Design review of a nanobody against prephenate dehydrogenase

The target is prephenate dehydrogenase from Alteromonadaceae, possibly a single domain of it: MSKIIEALNENLRVIYRKSVDADAALNTLQAKGKGKFDSVFVDGSGFTTRNKRFGPYVEELAGEVAQLVDADPSTLNKELPAIVKKIELLLTTLTQFKKTVS

The starting binder is a nanobody (VHH) of 124 residues: QVQLVESGGGLVQAGGSLRLSCAASRRLGYFAIMAWFRQAPGKEREFVAKIIINIDITTYGDSVKGRFTISRDKGKNTVYLQMDSLKPEDTAVYYCAAKRNFKMSNDPDGFDYWGQGTQVTVSS

Folding the sequences together gives this model.
């Protein structure tokens, strides 16, 4: 098992837990008629998903990380930078969102 | 060919404990998410617990949170459901289920692989 894959999964665990909390907060806000927006991330983020919740973005990222488990080294090196950017984007955004709703 | 086989069901008194096992015919890493569902007579299938295999994140239905624990065996292709503080309301057929995508919905229709179920009966 690659140490790189272990690190990706560790980050994914953190992102998953934060996204569940964030989406619960978004559900509460929208039930009160607050927080109108079209999607969490705009075009150019690298995600193919467009959604008002974090969960679907985490689902996309999780699938991409899972596909790397058996990838050869050239595929891993090619795909890894985009995955790392998505991890960083999600972590940064989830942290900022938590500050906003605290 | 994928098979899921549950075991460990039986009759137990209220307040007691049981541990269910789900043996998979494939390595657990073949699946993204494995879960337990239950169905009492005359009721719809209810989500009980799930585990996201690669990251070992667990989630529970509100009615069982704090009493049930889902886990996996790293040496066997097996997922467990430890059921503590059992109540008569926990009486149901318990099903092991799995899917190969990471969709977070707990809708049974999203799960592609199912066991045949094991009966759990909790008497007062």
């Amino acid at each position: 098992m690659s140490k790189i894959i272990e690190a990706l999964n560790e980050n994914l665990r953190v992102i998953y837990r934060k996204s569940v909390d964030a989406d619960a907060a978004l559900n509460t806000l929208q039930a009160k008629g607050k927080g109108k927006f079209d999607s969490v991330f705009v075009d150019g983020s690298g995600f193919t998903t467009r959604n008002k919740r974090f969960g679907p973005y985490v689902e996309e990222l999780a699938g991409e990380v899972a596909q790397l488990v058996d990838a050869d080294p050239s595929t891993l090196n090619k795909e890894l930078p985009a995955i790392v950017k998505k991890i960083e984007l999600l972590l940064t955004t989830l942290t900022q969102f938590k500050k906003t709703v605290s | 060919q994928v098979q899921l086989v549950e075991s460990g069901g039986g009759l137990v008194q209220a307040g007691g404990s049981l541990r269910l096992s789900c043996a998979a015919s494939r390595r657990l890493g073949y699946f993204a998410i494995m879960a337990w569902f239950r169905q009492a007579p005359g009721k719809e299938r209810e989500f009980v617990a799930k585990i996201i295999i690669n990251i070992d994140i667990t989630t529970y239905g509100d009615s069982v949170k704090g009493r049930f624990t889902i886990s996996r065996d790293k040496g066997k292709n097996t997922v467990y459901l430890q059921m503590d503080s059992l109540k008569p309301e926990d009486t149901a057929v318990y099903y092991c289920a799995a899917k190969r995508n990471f969709k977070m919905s707990n809708d049974p229709d999203g799960f592609d692989y199912w066991g045949q179920g094991t009966q759990v009966t909790v008497s007062s």

The site is mostly helical and draws on two stretches of the target. One contributes N9, L12, R13, Y16, R17, S19 and V20, and the other G55, V58, E59, A62, G63, V65 and A66, followed by V69 and the loop residue D70. Numbering is sequential along each chain and follows no antibody scheme. All structures and binding outcomes here are predictions, with no measured affinity behind them.

In the starting design, the binder's CDR2 covers the first stretch: I52 rests on target Y16, I55 on N9, L12 and R13, and I57 on R13 and Y16. CDR3 lies mainly along the second, with binder F102 against target A62, G63 and A66, K103 in a salt bridge with E59, and M104 among Y16, G55, V58 and E59. Each variant is compared with the parent, the best design up to that point.

The first variant combines N54Q and I55M in CDR2 with K103R and M104F in CDR3, and its predicted hold on the target is tighter. Binder N54 only grazes target N9, R13 and A66, whereas the longer Q54 lies against N9 and makes a hydrogen bond to it involving the backbone. M55 keeps the contact with target L12 and the backbone hydrogen bond to R13, but gives up side-chain packing with N9 and R13. R103 preserves the salt bridge to target E59. F104 sets an aromatic ring against target Y16, V58 and E59, keeping the backbone hydrogen bond to E59. Better reach at 54 and a broad hydrophobic face at 104 may both help, but no single replacement can be credited. All four pass into the new parent.

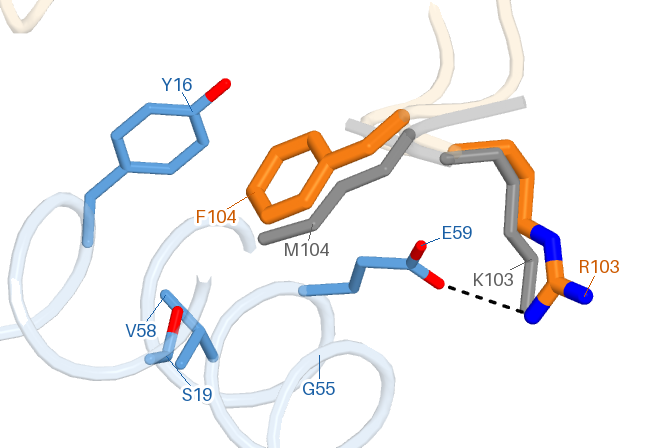
Binder replacements M104F and K103R beside target Y16, S19, G55, V58 and E59, with old side chains in gray, new ones in orange and target residues in blue. These views use one predicted model apiece and draw its polar contacts as dashes; the description keeps to bonds found in a majority of the models.

With Y30S in CDR1, predicted binding comes out about equal to the parent's. Neither the tyrosine nor the serine has a lasting contact with the target, which probably explains why removing so large a ring matters so little. The parent keeps Y30.

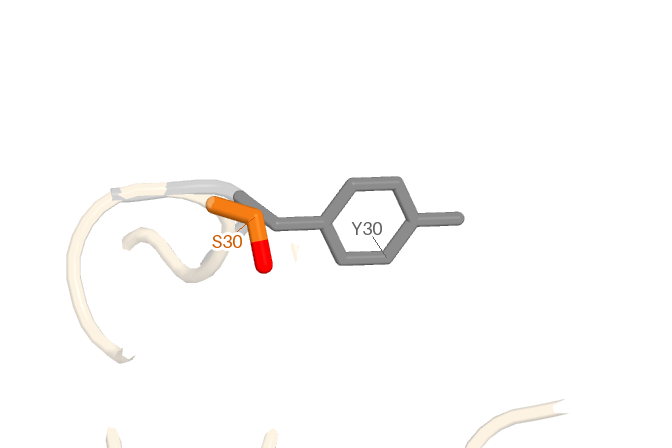
Y30S in the binder, with no target residue near enough to draw.

The likely effect of G110S in CDR3 is that binding gets neither stronger nor weaker. The position stays clear of the target with either residue, and the loop appears to tolerate losing some of glycine's flexibility. G110 stays.

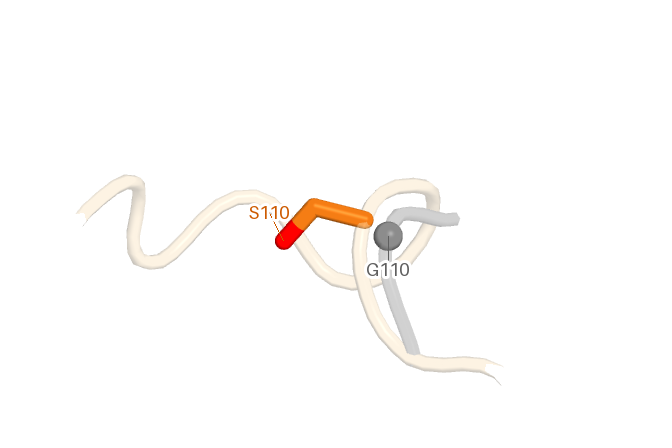
G110S in the binder, with no target residue in range.

Once F104L is made, the binder is expected to grip the target far more loosely than the parent does. Leucine still touches target Y16 and E59 and keeps the backbone hydrogen bond, but it loses V58. A new contact between binder M55 and target R13 does not make up the difference. Hydrophobicity alone seems insufficient at 104, where the smaller side chain probably leaves space unfilled between the target's helices. F104 is retained.

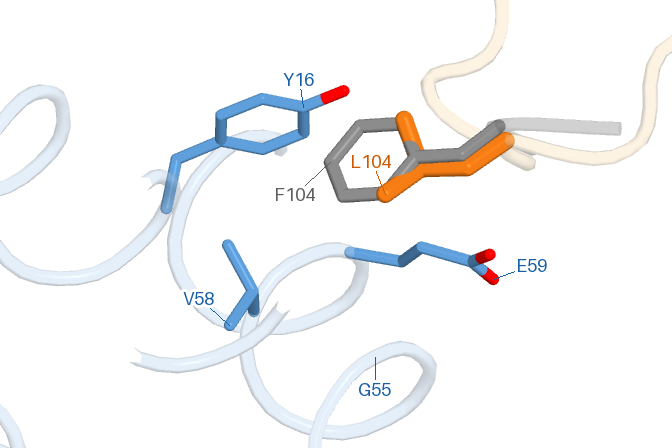
Binder F104L next to target Y16, G55, V58 and E59.

The next replacement is K99Q in CDR3, and the modelled hold on the target is tighter. Neither side chain settles against the target, but other contacts move. Binder F102 leaves target G63 and A66 for Y16 and V58, and binder Q54 gains contact with target A62. Removing the charge may let CDR3 sit differently, bringing the F102 ring onto a more substantial hydrophobic surface. This variant becomes the parent.

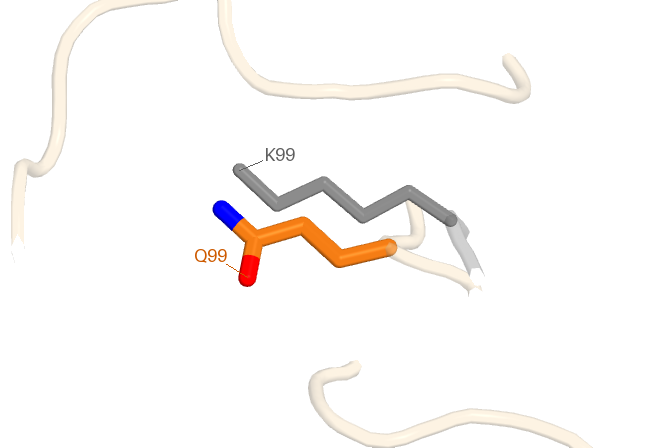
K99Q in the binder, with no target residue close enough to show.

With R100K, computed binding is roughly level with the parent's. This CDR3 position keeps its positive charge and has no persistent target contact before or after, so there is little for the exchange to disturb. R100 remains.

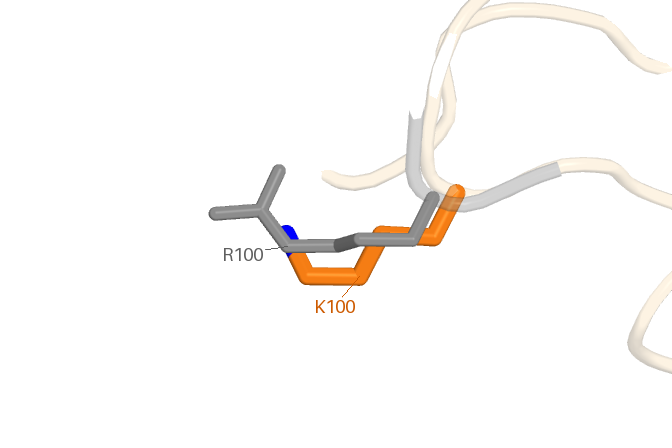
R100K in the binder, with no target residue within drawing distance.

The likely effect of I33T in CDR1 is that binding gets much stronger. Residue 33 makes no stable contact with the target in either form. Elsewhere, binder R103 gains packing against target E59, while binder F102 loses target V58 and binder F104 loses target S19 and V20. These shifts do not explain so large a gain. The smaller, more polar threonine may help the binding loops settle, though that is conjecture. T33 is carried forward in the new parent.

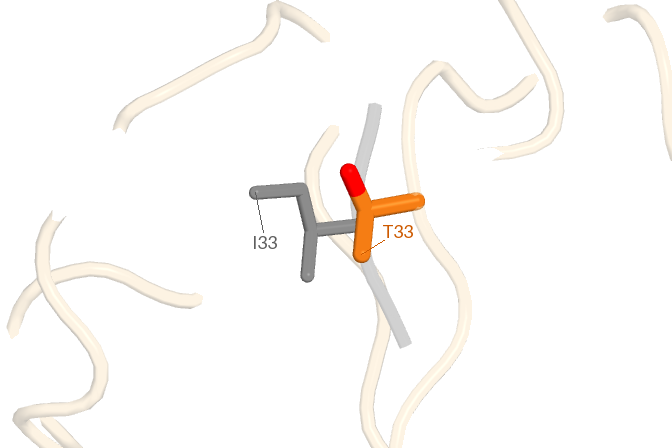
I33T in the binder, with no target residue nearby to draw.

Once F102H is made, the predicted grip is much looser than the parent's. Histidine touches the same target residues as phenylalanine, Y16, E59 and A62, and binder Q54 even gains a backbone hydrogen bond with target N9. The difference therefore probably lies in the ring itself. Imidazole is smaller and more polar, so it offers less hydrophobic surface and costs more to remove from water. The parent keeps F102.

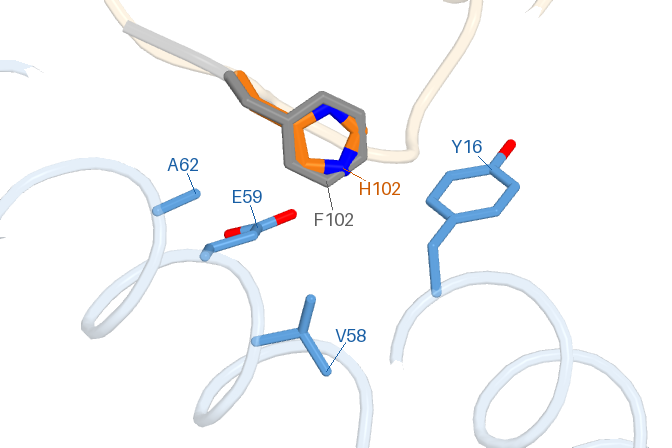
Binder F102H among target Y16, V58, E59 and A62.

For F104I, the predicted hold on the target is looser. Isoleucine retains target Y16, G55 and E59, along with the backbone hydrogen bond, but like leucine it misses V58. Both results suggest that a short, branched side chain cannot fill this spot as the phenyl ring does. F104 stays in place.

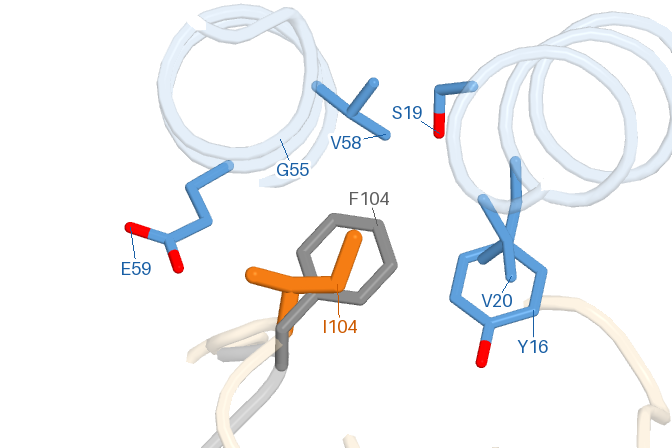
Binder F104I with target Y16, S19, V20, G55, V58 and E59.

With D56N in CDR2, modelled binding comes out about the same as the parent's. Both side chains only brush target R13. An aspartate near an arginine might look useful, but neutralizing it has no evident cost, so the pairing probably contributes little. D56 is kept.

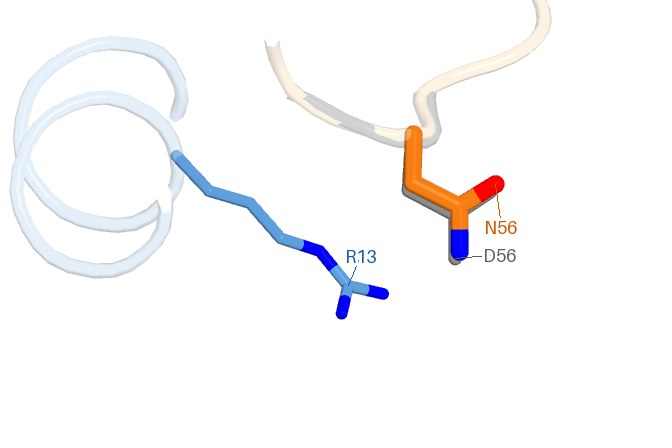
Binder D56N near target R13.

D56S is likewise expected to make binding neither stronger nor weaker. Serine has the same glancing contact with target R13, which suggests that neither the charge nor the length of aspartate matters much here. The parent is unchanged.

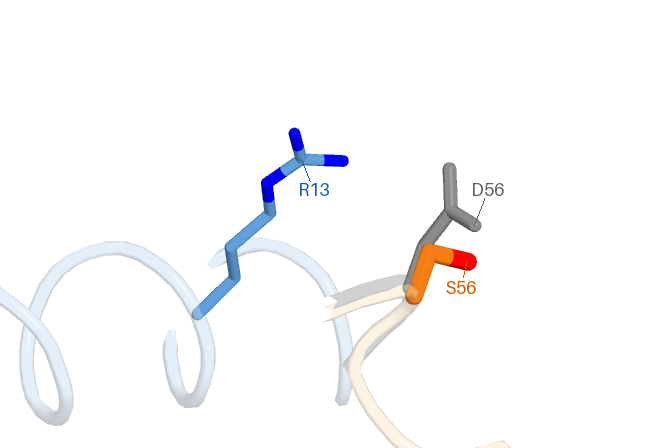
Binder D56S near target R13.

Once T59S, F102L, F104M and S105D are made together, the binder is predicted to grip more loosely than the parent. Binder residues 59 and 105 lose their marginal contacts with target Y16 and E59, respectively. L102 keeps only target A62, letting go of Y16 and E59, and binder R103 no longer lies against E59. M104 retains the contacts of F104, including target V58. The reduced coverage at 102 is a plausible cause, and D105 may also be unwelcome near the acidic target E59, but the effects cannot be separated. None of the four is adopted.

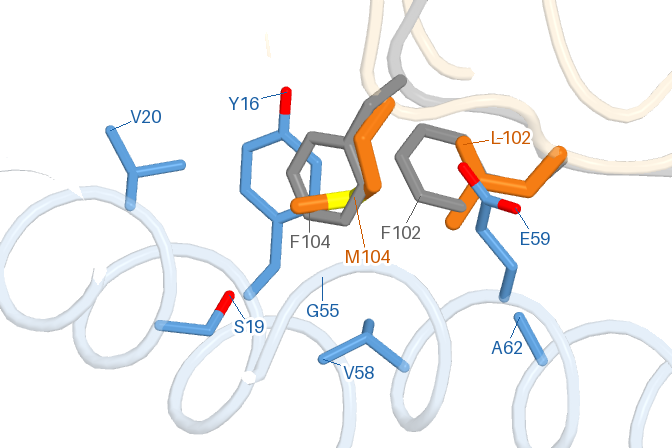
Binder F104M and F102L with target Y16, S19, V20, G55, V58, E59 and A62.

For R103K, the computed hold is neither tighter nor looser. In this parent the arginine rests against target E59, and lysine does the same. Either long, positive side chain appears to suit this acidic neighbor, and R103 remains.

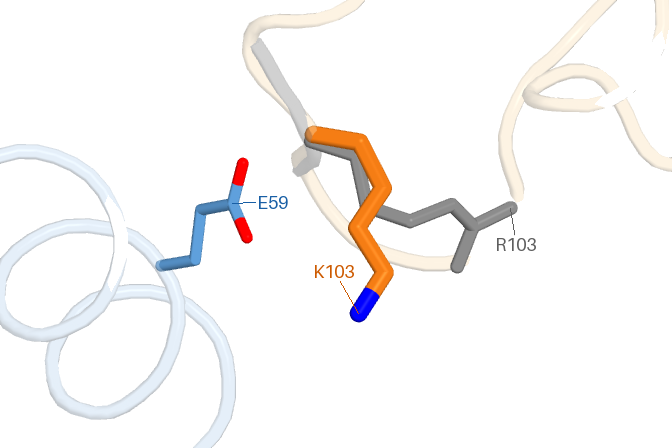
Binder R103K beside target E59.

With N101T in CDR3, predicted binding is on a par with the parent's. The asparagine skims target G63 and A66, and the threonine has no regular contact at all. That light touch seems dispensable, and the parent keeps N101.

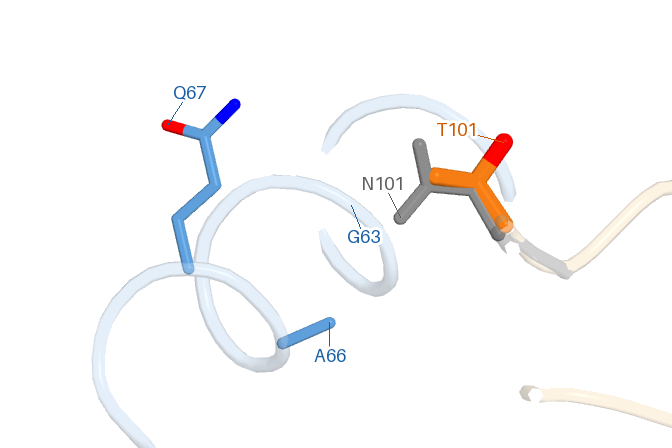
Binder N101T near target G63, A66 and Q67.

The likely effect of combining T33I, Q54D, M55I and Q99R is that binding gets far weaker. The variant yields no reliable bound structure, so only the parent's contacts can be described. There, binder Q54 hydrogen-bonds to target N9 and to the backbone of A62, linking the two stretches, while binder M55 lies against target L12, R13 and Y16. Aspartate is shorter than glutamine and cannot normally donate a side-chain hydrogen bond, so it may break that link. The variant also undoes the favorable I33T and restores a positive charge at 99. No one replacement can be blamed, and all are dropped.

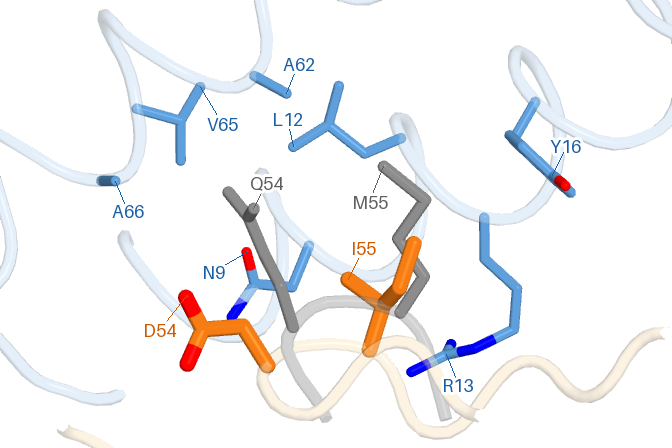
Binder M55I and Q54D with target N9, L12, R13, Y16, A62, V65 and A66.

Once M55Y is made, the expected grip is far looser than the parent's, and again the complex cannot be modelled with confidence. The flexible methionine fits against target L12, R13 and Y16, with a backbone hydrogen bond to R13. A bulky, rigid tyrosine may not fit the same space, although there is no dependable structure to confirm this. M55 stays.

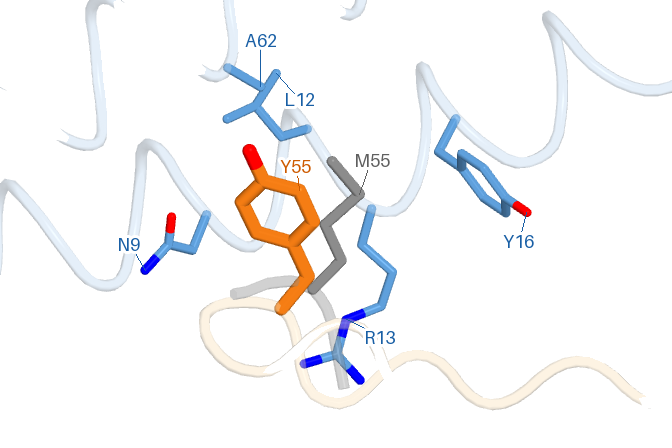
Binder M55Y with target N9, L12, R13, Y16 and A62.

The best design overall carries I33T, N54Q, I55M, K99Q, K103R and M104F. It has a confidently modelled interface and is predicted to bind far better than the starting design.

Its sequence is: QVQLVESGGGLVQAGGSLRLSCAASRRLGYFATMAWFRQAPGKEREFVAKIIIQMDITTYGDSVKGRFTISRDKGKNTVYLQMDSLKPEDTAVYYCAAQRNFRFSNDPDGFDYWGQGTQVTVSS

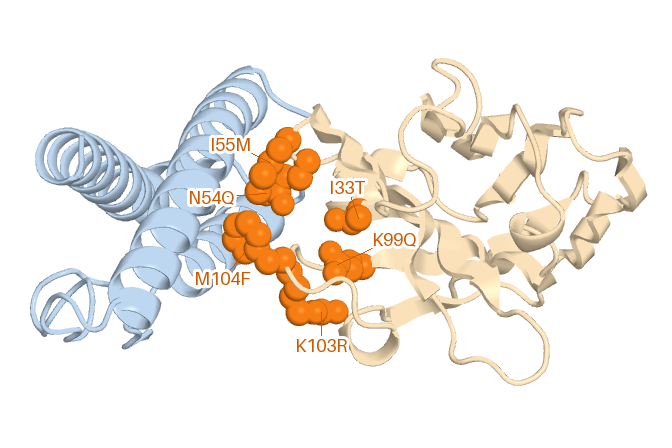
The whole final complex, with the target in pale blue, the binder in pale orange and the side chains that differ from the start as orange spheres.

The predictions favor a binder that surrounds target Y16 with hydrophobic side chains, here I52, M55, I57, F102 and F104, though the isoleucines at 52 and 57 are untested. Phenylalanine is preferred at 102, against target Y16, E59 and A62, and at 104, where it reaches target V58 and its backbone hydrogen-bonds to E59. The favored CDR2 has glutamine at 54 to link target N9 and A62 and a flexible methionine at 55, although neither is isolated as a gain. Binder position 103 takes arginine or lysine beside target E59. Away from the contact surface, threonine at 33 and glutamine at 99 are favored, probably through their effect on the loops, while binder positions 30, 56, 100, 101 and 110 tolerate the replacements tried. The predictions argue against tyrosine at 55, histidine at 102, and leucine or isoleucine at 104.